Researcher: The target is small nuclear ribonucleoprotein Sm D2 from Lotharella, possibly a single domain: MDDNNSKFGSGPFILLKKSLTASAKIYVLTNDHHKFTGYLRSFDKHCNLIIENVTEIWHEKKKNNKKIITKEKYSPIIFLRGDTIIIVSKFHAN

The starting antibody Fv is: VH: DVHLQESGPGLVKPSQSLSLTCYVTGYSITSIHWLTWIRQFPGNKLEWMGYILSSGSTYYNPSLKNRISITRDTSKNQFFLKLNSVTAEDTASYYCAAPSPDGIFRMKYWGQGTTLTVSS VL: QIVLTQSPAIMSASPGEKVTLTCSASSTIYTSALYWYQQKPGSSPKLWIYSASNLASGVPARFSGSGSGTSYSLTISSLEAEDGASYFCHQLYKSPSTFGGGTKLEIK

Computed backbone of the complex, before any changes:
């Protein structure tokens, strides 16, 4: 598949190709509102991703409590389906 | 079409090392997103042992990480499993497996498996 | 690690019956990360259902998959003799990748 000037060569595919080549850290937001940051190691034409050294962050509301609790989990490698992804972007520390 | 075939010794004594080869034809192993070893114990339980990614990076099941090594030879289009200090609990059928070359998530291709028995 | 539980380990049914096999995950997984394999004696596992509900190539339409979160199932709408096999669920989401213990489906 030729991704030059194609519909599939814009947006996340360009970022994914650059991030893979540079071994760069990416940010991913999924449809359950979980946030993942880690290093992209592989992707396919469906935007399915393999991400290494992943920090996963999400928020939970406790029963009978107005507080929102931030949860964090580390995974050495995650396989993410493209159909769960809302946003992929370059990771920025601020 | 990708084809996978395992080769190994069949019988290994306790405390020795097991070495298996997966012969891959149909695609270059550097073009396949990841390659894996999976074993099946007597009683049919399946266990993922580890991956080697197209980049060469490896990830192992924590239950095995001090004993396992997955390597490859891209010029021969082969990848290998080494498992050290085997015991009777390592008796299993060993499979190599891979996804379709164009996708990460469909582990479509499996070798036929090779049985390893660990016996004194 | 994410534990996948399949029970019972052995199930018997007659041709023509509806059969449902279950797979329970110890924590939430994405539906798209859940897979089913069919294995007949003497053969390697075959990918049967991918992304929880999509049939692999060549799988008969009497098979279906469903579920989300922690609860998944494989259903055979009208059992045929050739469906006798072991069925395994599998998650490819977080390391380590894990399989359920399998259900052996025996044809009466």
């Amino acid at each position: 598949m030729d991704d030059n000037n194609s519909k599939f060569g814009s947006g996340p595919f360009i970022l994914l190709k650059k991030s893979l080549t540079a071994s760069a850290k990416i940010y991913v937001l999924t449809n359950d509102h979980h946030k993942f940051t880690g290093y992209l190691r592989s992707f396919d034409k469906h935007c399915n991703l393999i991400i290494e050294n992943v920090t996963e962050i999400w928020h939970e509301k406790k029963k009978n409590n107005k507080k929102i609790i931030t949860k964090e989990k580390y995974s050495p490698i995650i396989f993410l389906r493209g159909d769960t992804i809302i946003i992929v972007s370059k990771f920025h520390a601020n | 079409d990708v084809h996978l075939q395992e080769s190994g010794p069949g019988l290994v004594k306790p405390s020795q090392s097991l070495s298996l080869t997966c012969y891959v034809t149909g695609y270059s192993i550097t073009s396949i997103h990841w390659l894996t070893w999976i074993r099946q114990f007597p009683g049919n339980k399946l266990e993922w042992m580890g991956y080697i990614l197209s980049s060469g990076s490896t990830y192992y099941n924590p239950s095995l990480k001090n004993r396992i090594s997955i390597t490859r030879d891209t010029s021969k289009n082969q990848f290998f499993l080494k498992l050290n200090s085997v015991t009777a609990e390592d008796t299993a059928s060993y499979y190599c497996a891979a996804p379709s070359p164009d996708g990460i998530f469909r582990m479509k291709y499996w070798g036929q498996g090779t049985t390893l028995t660990v016996s004194s | 690690q994410i534990v996948l539980t399949q029970s019972p380990a052995i199930m018997s049914a007659s041709p023509g019956e509806k059969v449902t096999l279950t797979c329970s995950a110890s924590s939430t997984i994405y539906t798209s990360a859940l897979y089913w394999y069919q294995q007949k004696p003497g053969s390697s596992p075959k990918l049967w259902i991918y992304s929880a509900s999509n049939l692999a190539s060549g799988v008969p339409a009497r098979f279906s998959g469903s579920g989300s979160g922690t609860s998944y199932s494989l259903t055979i709408s009208s059992l045929e003799a050739e469906d006798g096999a072991s069925y395994f669920c599998h998650q490819l989401y977080k390391s380590p990748s894990t399989f359920g213990g399998g259900t052996k489906l025996e044809i009466k």

Where do they meet?

Modeller: Mainly along the target's strands. H: and L: mark heavy and light chain residues, numbered sequentially along each chain; target residues have no prefix. H:W34, H:Y51, H:I104, H:F105 and L:L92 gather around F79, with charged residues such as K45, E56 and R81 offering polar contacts. All structures and binding effects here come from computation, not measurement.

Researcher: Do H:L53I, H:Y59M and L:Y30H together reduce affinity?

Modeller: Yes, predicted affinity falls sharply. H:L53 originally touches R41, I50 and I77, while H:Y59 hydrogen-bonds to E52 and L:Y30 to T30 and D32. The variant has no reliable pose, and no single mutation can be blamed.

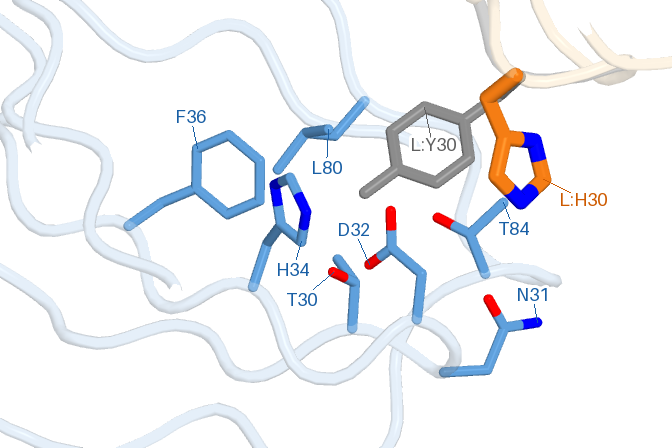
L:Y30H overlaid on the earlier pose, with the old side chain gray, the new one orange and target residues, including T30, D32 and F36, blue. Dashes in these pictures mark polar contacts in a single prediction; a bond that most other predictions lack is treated as absent in the text.

Researcher: Does H:F105P enhance affinity over the running best?

Modeller: No, it is predicted to be greatly diminished. The phenylalanine lies against N48, F79, L80 and R81. New contacts are uncertain, but proline removes the aromatic ring and may distort the loop.

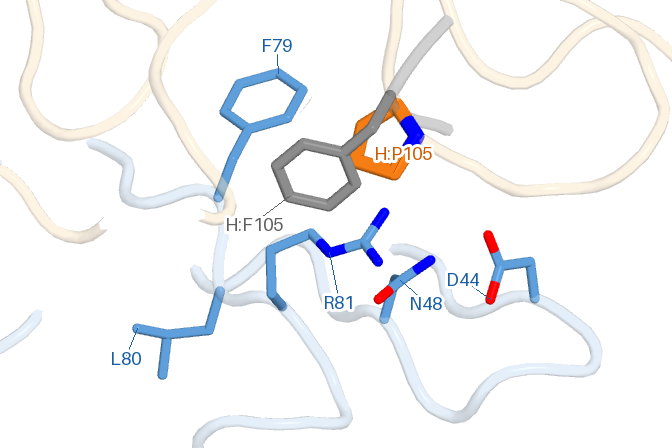
H:F105P on the earlier pose, near N48, F79 and R81.

Researcher: Could L:S51W weaken the interaction?

Modeller: Yes, severely, in the prediction. The serine hydrogen-bonds to R81. Tryptophan may be too bulky there, though no dependable pose shows this.

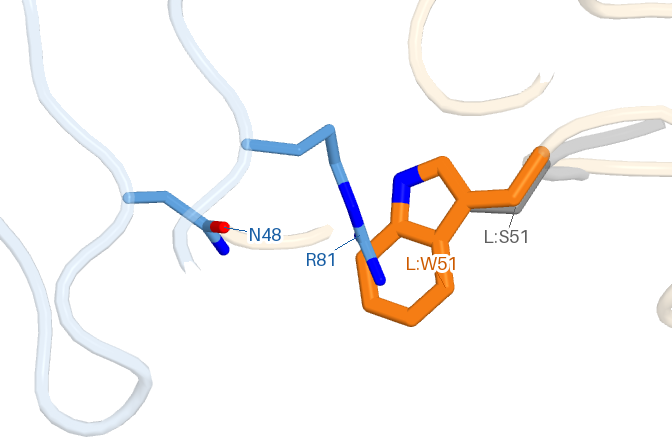
L:S51W on the earlier pose, near N48 and R81.

Researcher: Does H:Y59H with H:F105Y reduce affinity?

Modeller: Yes, computed affinity drops steeply, leaving the pose uncertain. Histidine might not reach E52 as H:Y59 does, and the hydroxyl added at H:105 might fit poorly near F79 and L80.

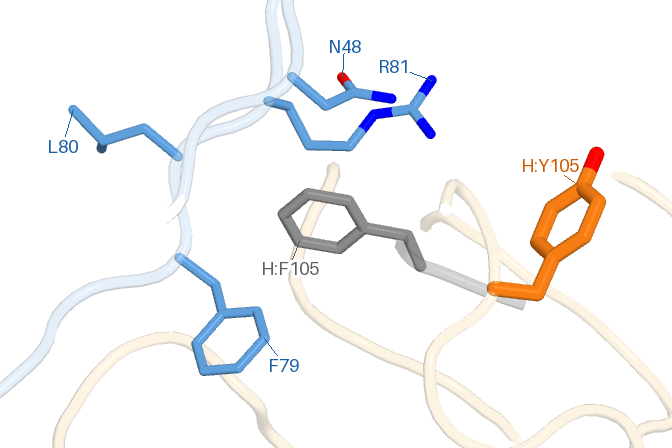
H:F105Y on the earlier pose, near F79, L80 and R81.

Researcher: Does pairing H:F105Y with L:Y30H enhance affinity?

Modeller: No, modelled affinity is much lower, with no trustworthy pose. Both original rings touch L80, so disturbed packing is plausible, but neither mutation is isolated.

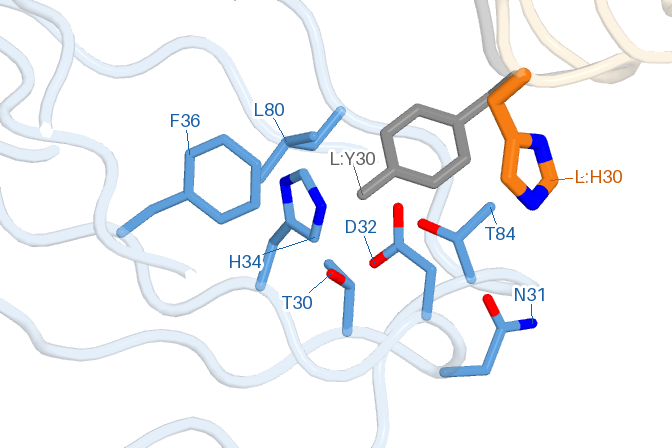
L:Y30H on the earlier pose, near D32, F36 and L80.

Researcher: Could L:Y30R, L:K94R and L:S95A weaken the interaction?

Modeller: Unlikely; they are predicted to strengthen it, and all enter the running best. L:R30 trades broad aromatic packing for a salt bridge to D32. L:R94 keeps the E56 salt bridge and adds a hydrogen bond to S75. Where serine only grazes I77, L:A95 makes a backbone hydrogen bond to it and packs against I77 and F79. Any of these could contribute.

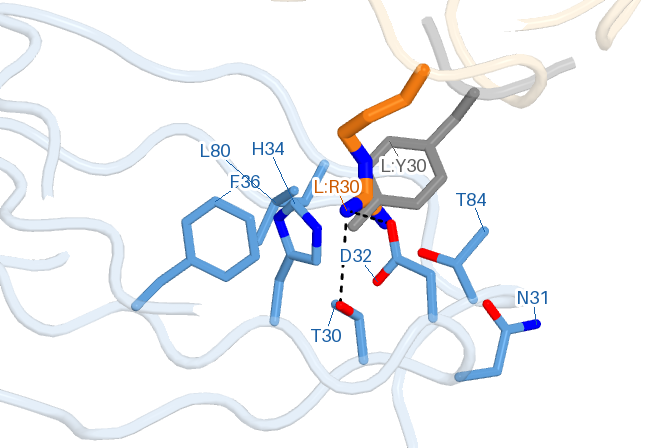
L:Y30R with T30, D32 and F36.

Researcher: Do H:I104L, L:Y50S and L:Y93H reduce affinity?

Modeller: Yes, the predicted loss is large. In the running best, H:I104 contacts H46 and R81, framework residue L:Y50 brushes R81, and L:Y93 touches I78 and hydrogen-bonds to E56 and the F79 backbone. The variant cannot be placed reliably, so the cause stays open.

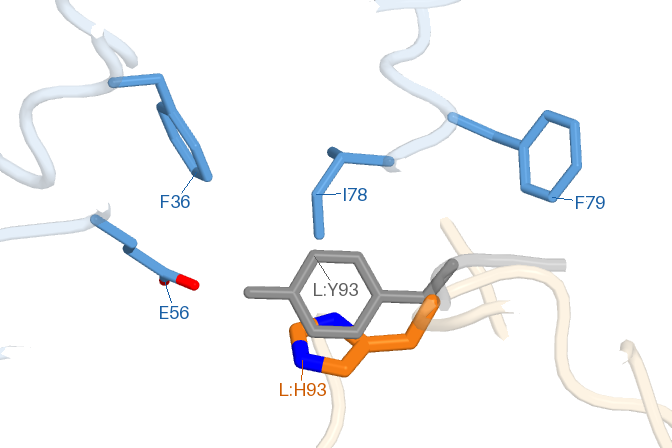
L:Y93H on the earlier pose, near E56, I78 and F79.

Researcher: Does H:L53D with L:Y35W enhance affinity?

Modeller: No, expected affinity is far lower. H:L53 rests against R41 and S42, and L:Y35 skims R81. Lost nonpolar packing or added bulk could be responsible, but there is no firm pose to check.

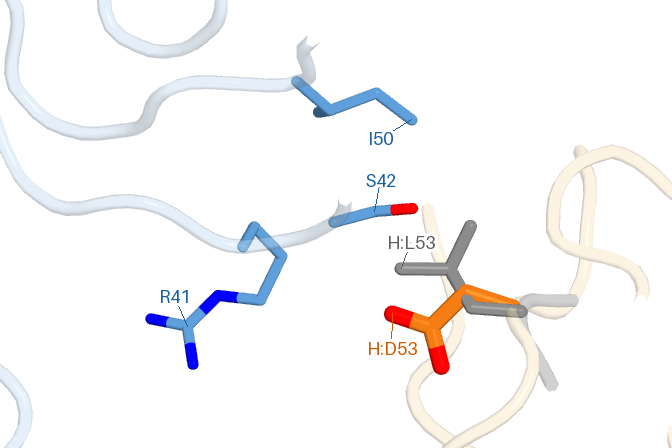
H:L53D on the earlier pose, near R41, S42 and I50.

Researcher: Could H:Y59L with H:G103D weaken the interaction?

Modeller: Unlikely; modelled binding strengthens, and both are carried forward. Leucine preserves the I77 contact. Glycine offers a backbone hydrogen bond to N48, whereas aspartate bonds to N48 and also forms a salt bridge with R81. That may outweigh repulsion from nearby D44.

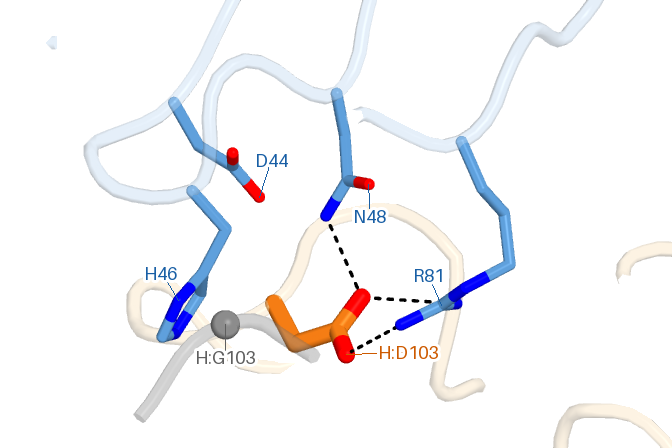
H:G103D with D44, N48 and R81.

Researcher: Do H:D103N and H:F105I reduce affinity?

Modeller: Yes, predicted affinity declines. Asparagine retains the N48 hydrogen bond but loses the R81 salt bridge, while isoleucine gives up the ring's contacts with I50, F79 and L80. Either loss could matter.

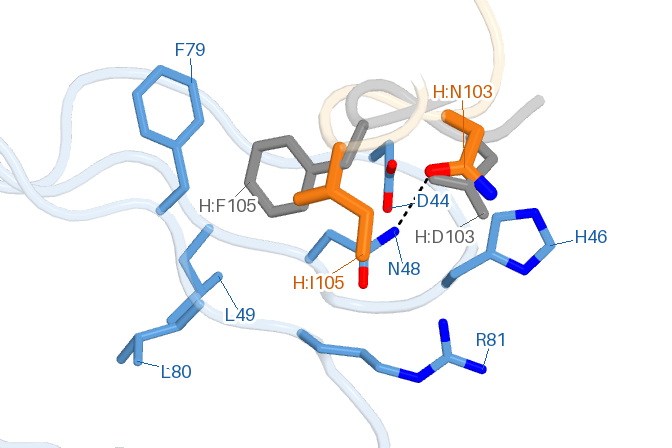
H:F105I and H:D103N with N48, F79 and R81.

Researcher: Does H:D103S with L:Y93L enhance affinity?

Modeller: No, computed affinity is greatly diminished. Serine loses N48 and R81 and merely grazes D44. Leucine keeps the backbone bond to F79, but loses tyrosine's E56 hydrogen bond and its packing against F36 and I78.

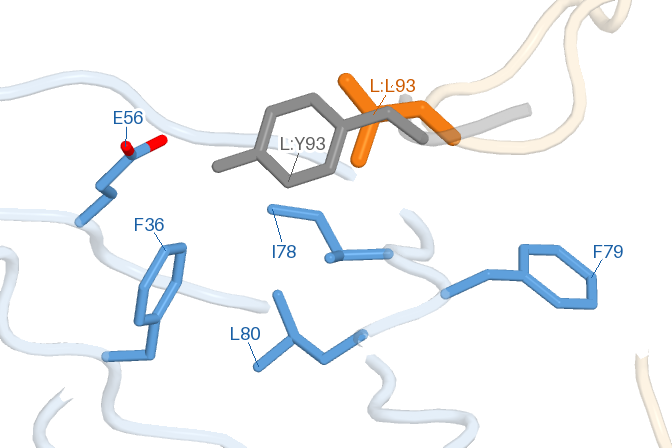
L:Y93L with F36, E56, I78 and F79.

Researcher: Could L:R30K weaken the interaction?

Modeller: Unlikely; it is expected to stay similar. Lysine keeps the D32 salt bridge and exchanges the T30 hydrogen bond for contact with L80, suggesting either positive side chain serves. The running best retains arginine.

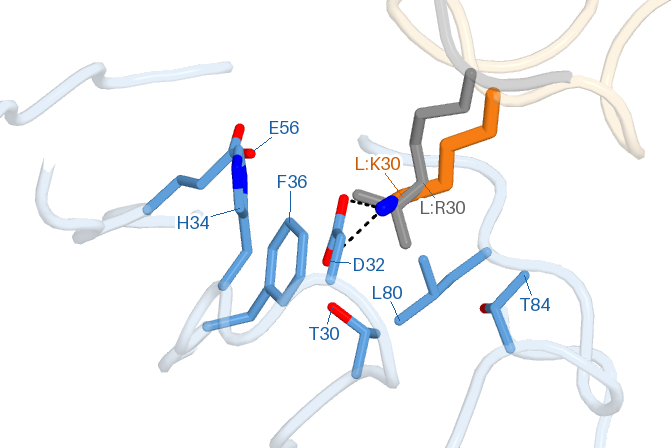
L:R30K with T30, D32 and L80.

Researcher: Does H:D103K reduce affinity?

Modeller: Yes, it lowers predicted affinity. Lysine touches H46 but loses the N48 and R81 interactions and puts positive charge beside K45, whose salt bridge with H:D102 also disappears. This lone mutation suggests the spot suits an acid better than a base.

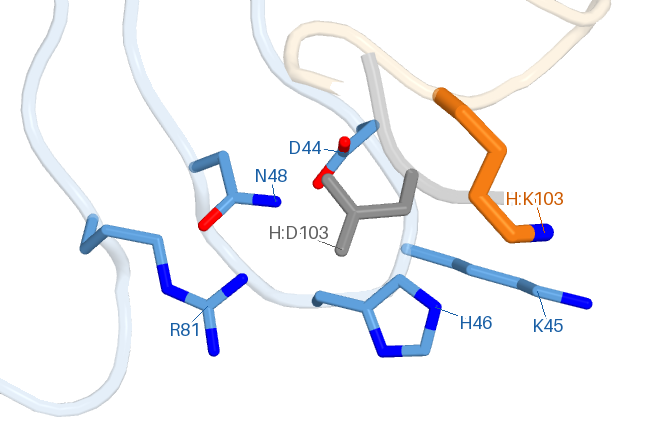
H:D103K with K45, H46, N48 and R81.

Researcher: Does H:D103G with L:S32I enhance affinity?

Modeller: No, modelled affinity falls a long way. Glycine surrenders the N48 and R81 interactions, and isoleucine fails to maintain serine's contact with R81. Loosening the hold on that arginine from both chains may explain it.

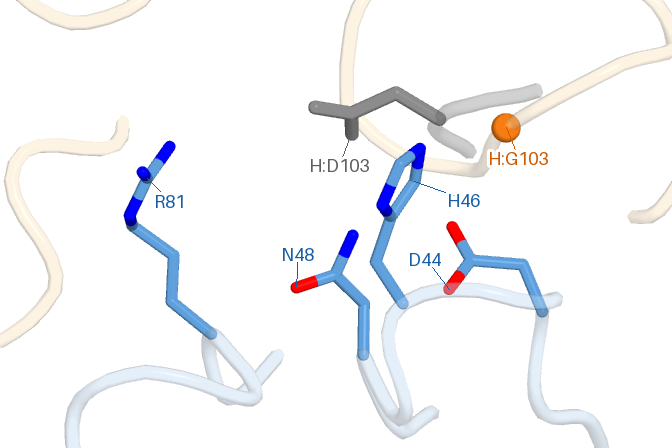
H:D103G with D44, N48 and R81.

Researcher: Could H:H33M with H:F105W weaken the interaction?

Modeller: Yes, a large weakening is predicted. Methionine replaces a hydrogen bond to the F43 backbone with packing, while tryptophan keeps most of phenylalanine's contacts and hydrogen-bonds to N48. These changes hardly explain the drop, though losing contacts elsewhere, including H:W34 with F79, may contribute.

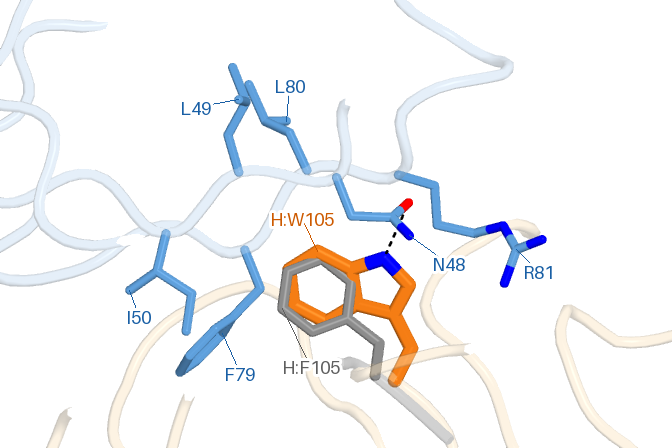
H:F105W with N48, I50, F79 and R81.

Researcher: Do H:L59F, H:P101F and H:D103G reduce affinity?

Modeller: Yes, computed affinity is far lower. H:F59 touches P76 as well as I77, and H:101 has no lasting target contact before or after. Glycine bonds to N48 through its backbone but loses the R81 salt bridge, and H:I104 loses F43 and I50. An altered loop shape may be involved.

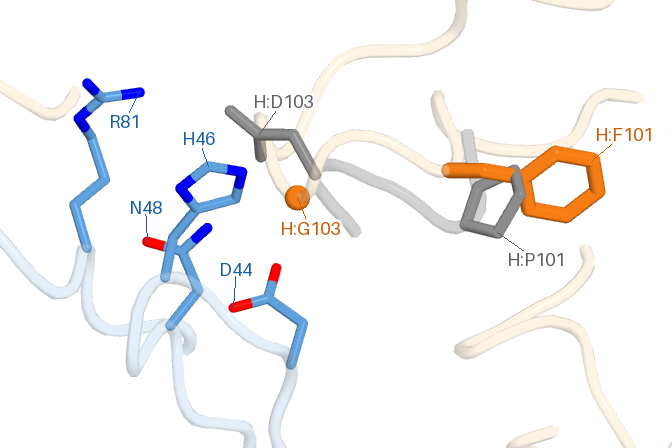
H:D103G and H:P101F with D44, H46, N48 and R81.

Researcher: Does L:P96R enhance affinity over the running best?

Modeller: Yes, predicted affinity is enhanced, and the mutation is kept. Neither residue steadily touches the target, so direct contacts do not explain it. The pose shifts: H:L53 gains E52 and I77, and H:H33 switches its hydrogen bond from F43 to S42. Replacing proline may let the loop settle differently.

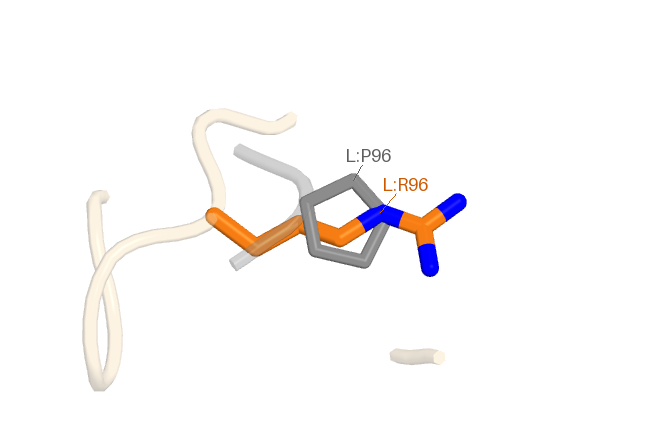
L:P96R with the old binder overlaid on the new pose and no target residue close enough to draw.

Researcher: Which design is best overall?

Modeller: The one carrying H:Y59L, H:G103D, L:Y30R, L:K94R, L:S95A and L:P96R. It has a confidently modelled interface and is predicted to bind far better than the start: VH: DVHLQESGPGLVKPSQSLSLTCYVTGYSITSIHWLTWIRQFPGNKLEWMGYILSSGSTLYNPSLKNRISITRDTSKNQFFLKLNSVTAEDTASYYCAAPSPDDIFRMKYWGQGTTLTVSS VL: QIVLTQSPAIMSASPGEKVTLTCSASSTIRTSALYWYQQKPGSSPKLWIYSASNLASGVPARFSGSGSGTSYSLTISSLEAEDGASYFCHQLYRARSTFGGGTKLEIK

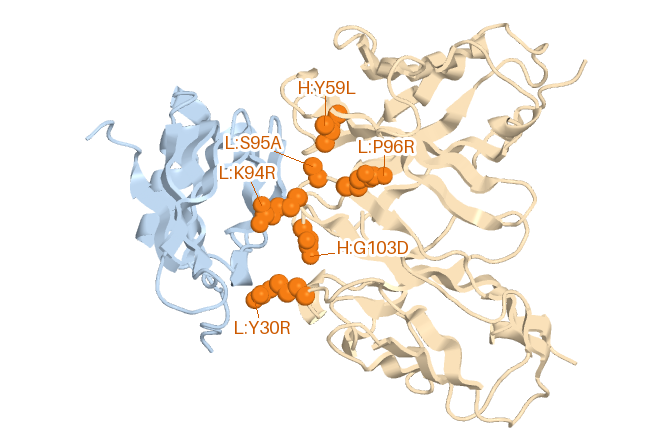
The final complex, with the target pale blue, the binder pale orange and side chains that differ from the start as orange spheres.

Researcher: What does this target want from a binder?

Modeller: The predictions favor a hydrophobic cluster around F79, built from H:W34, H:Y51, H:L53, H:I104, H:F105, L:L92 and a small L:A95. Every variant replacing H:F105 fares worse, although only proline is tried alone.

Around that cluster they favor complementary charges: H:D102 for K45, L:R94 for E56, and a positive side chain at L:30, which pairs with D32 in earlier poses and D83 in the final one. Small polar residues supply hydrogen bonds, from H:S55 and H:S57 to E52 and from L:S32 to R81 and D83. Aspartate is preferred at H:103, though the final pose keeps its N48 hydrogen bond without the R81 salt bridge, so that bridge may not be the whole reason. Arginine at L:96 seems to help indirectly.

The predictions argue against proline at H:105, tryptophan at L:51 and lysine at H:103. Replacing H:L53 or L:Y93 also looks risky, but that evidence comes only from combined mutations.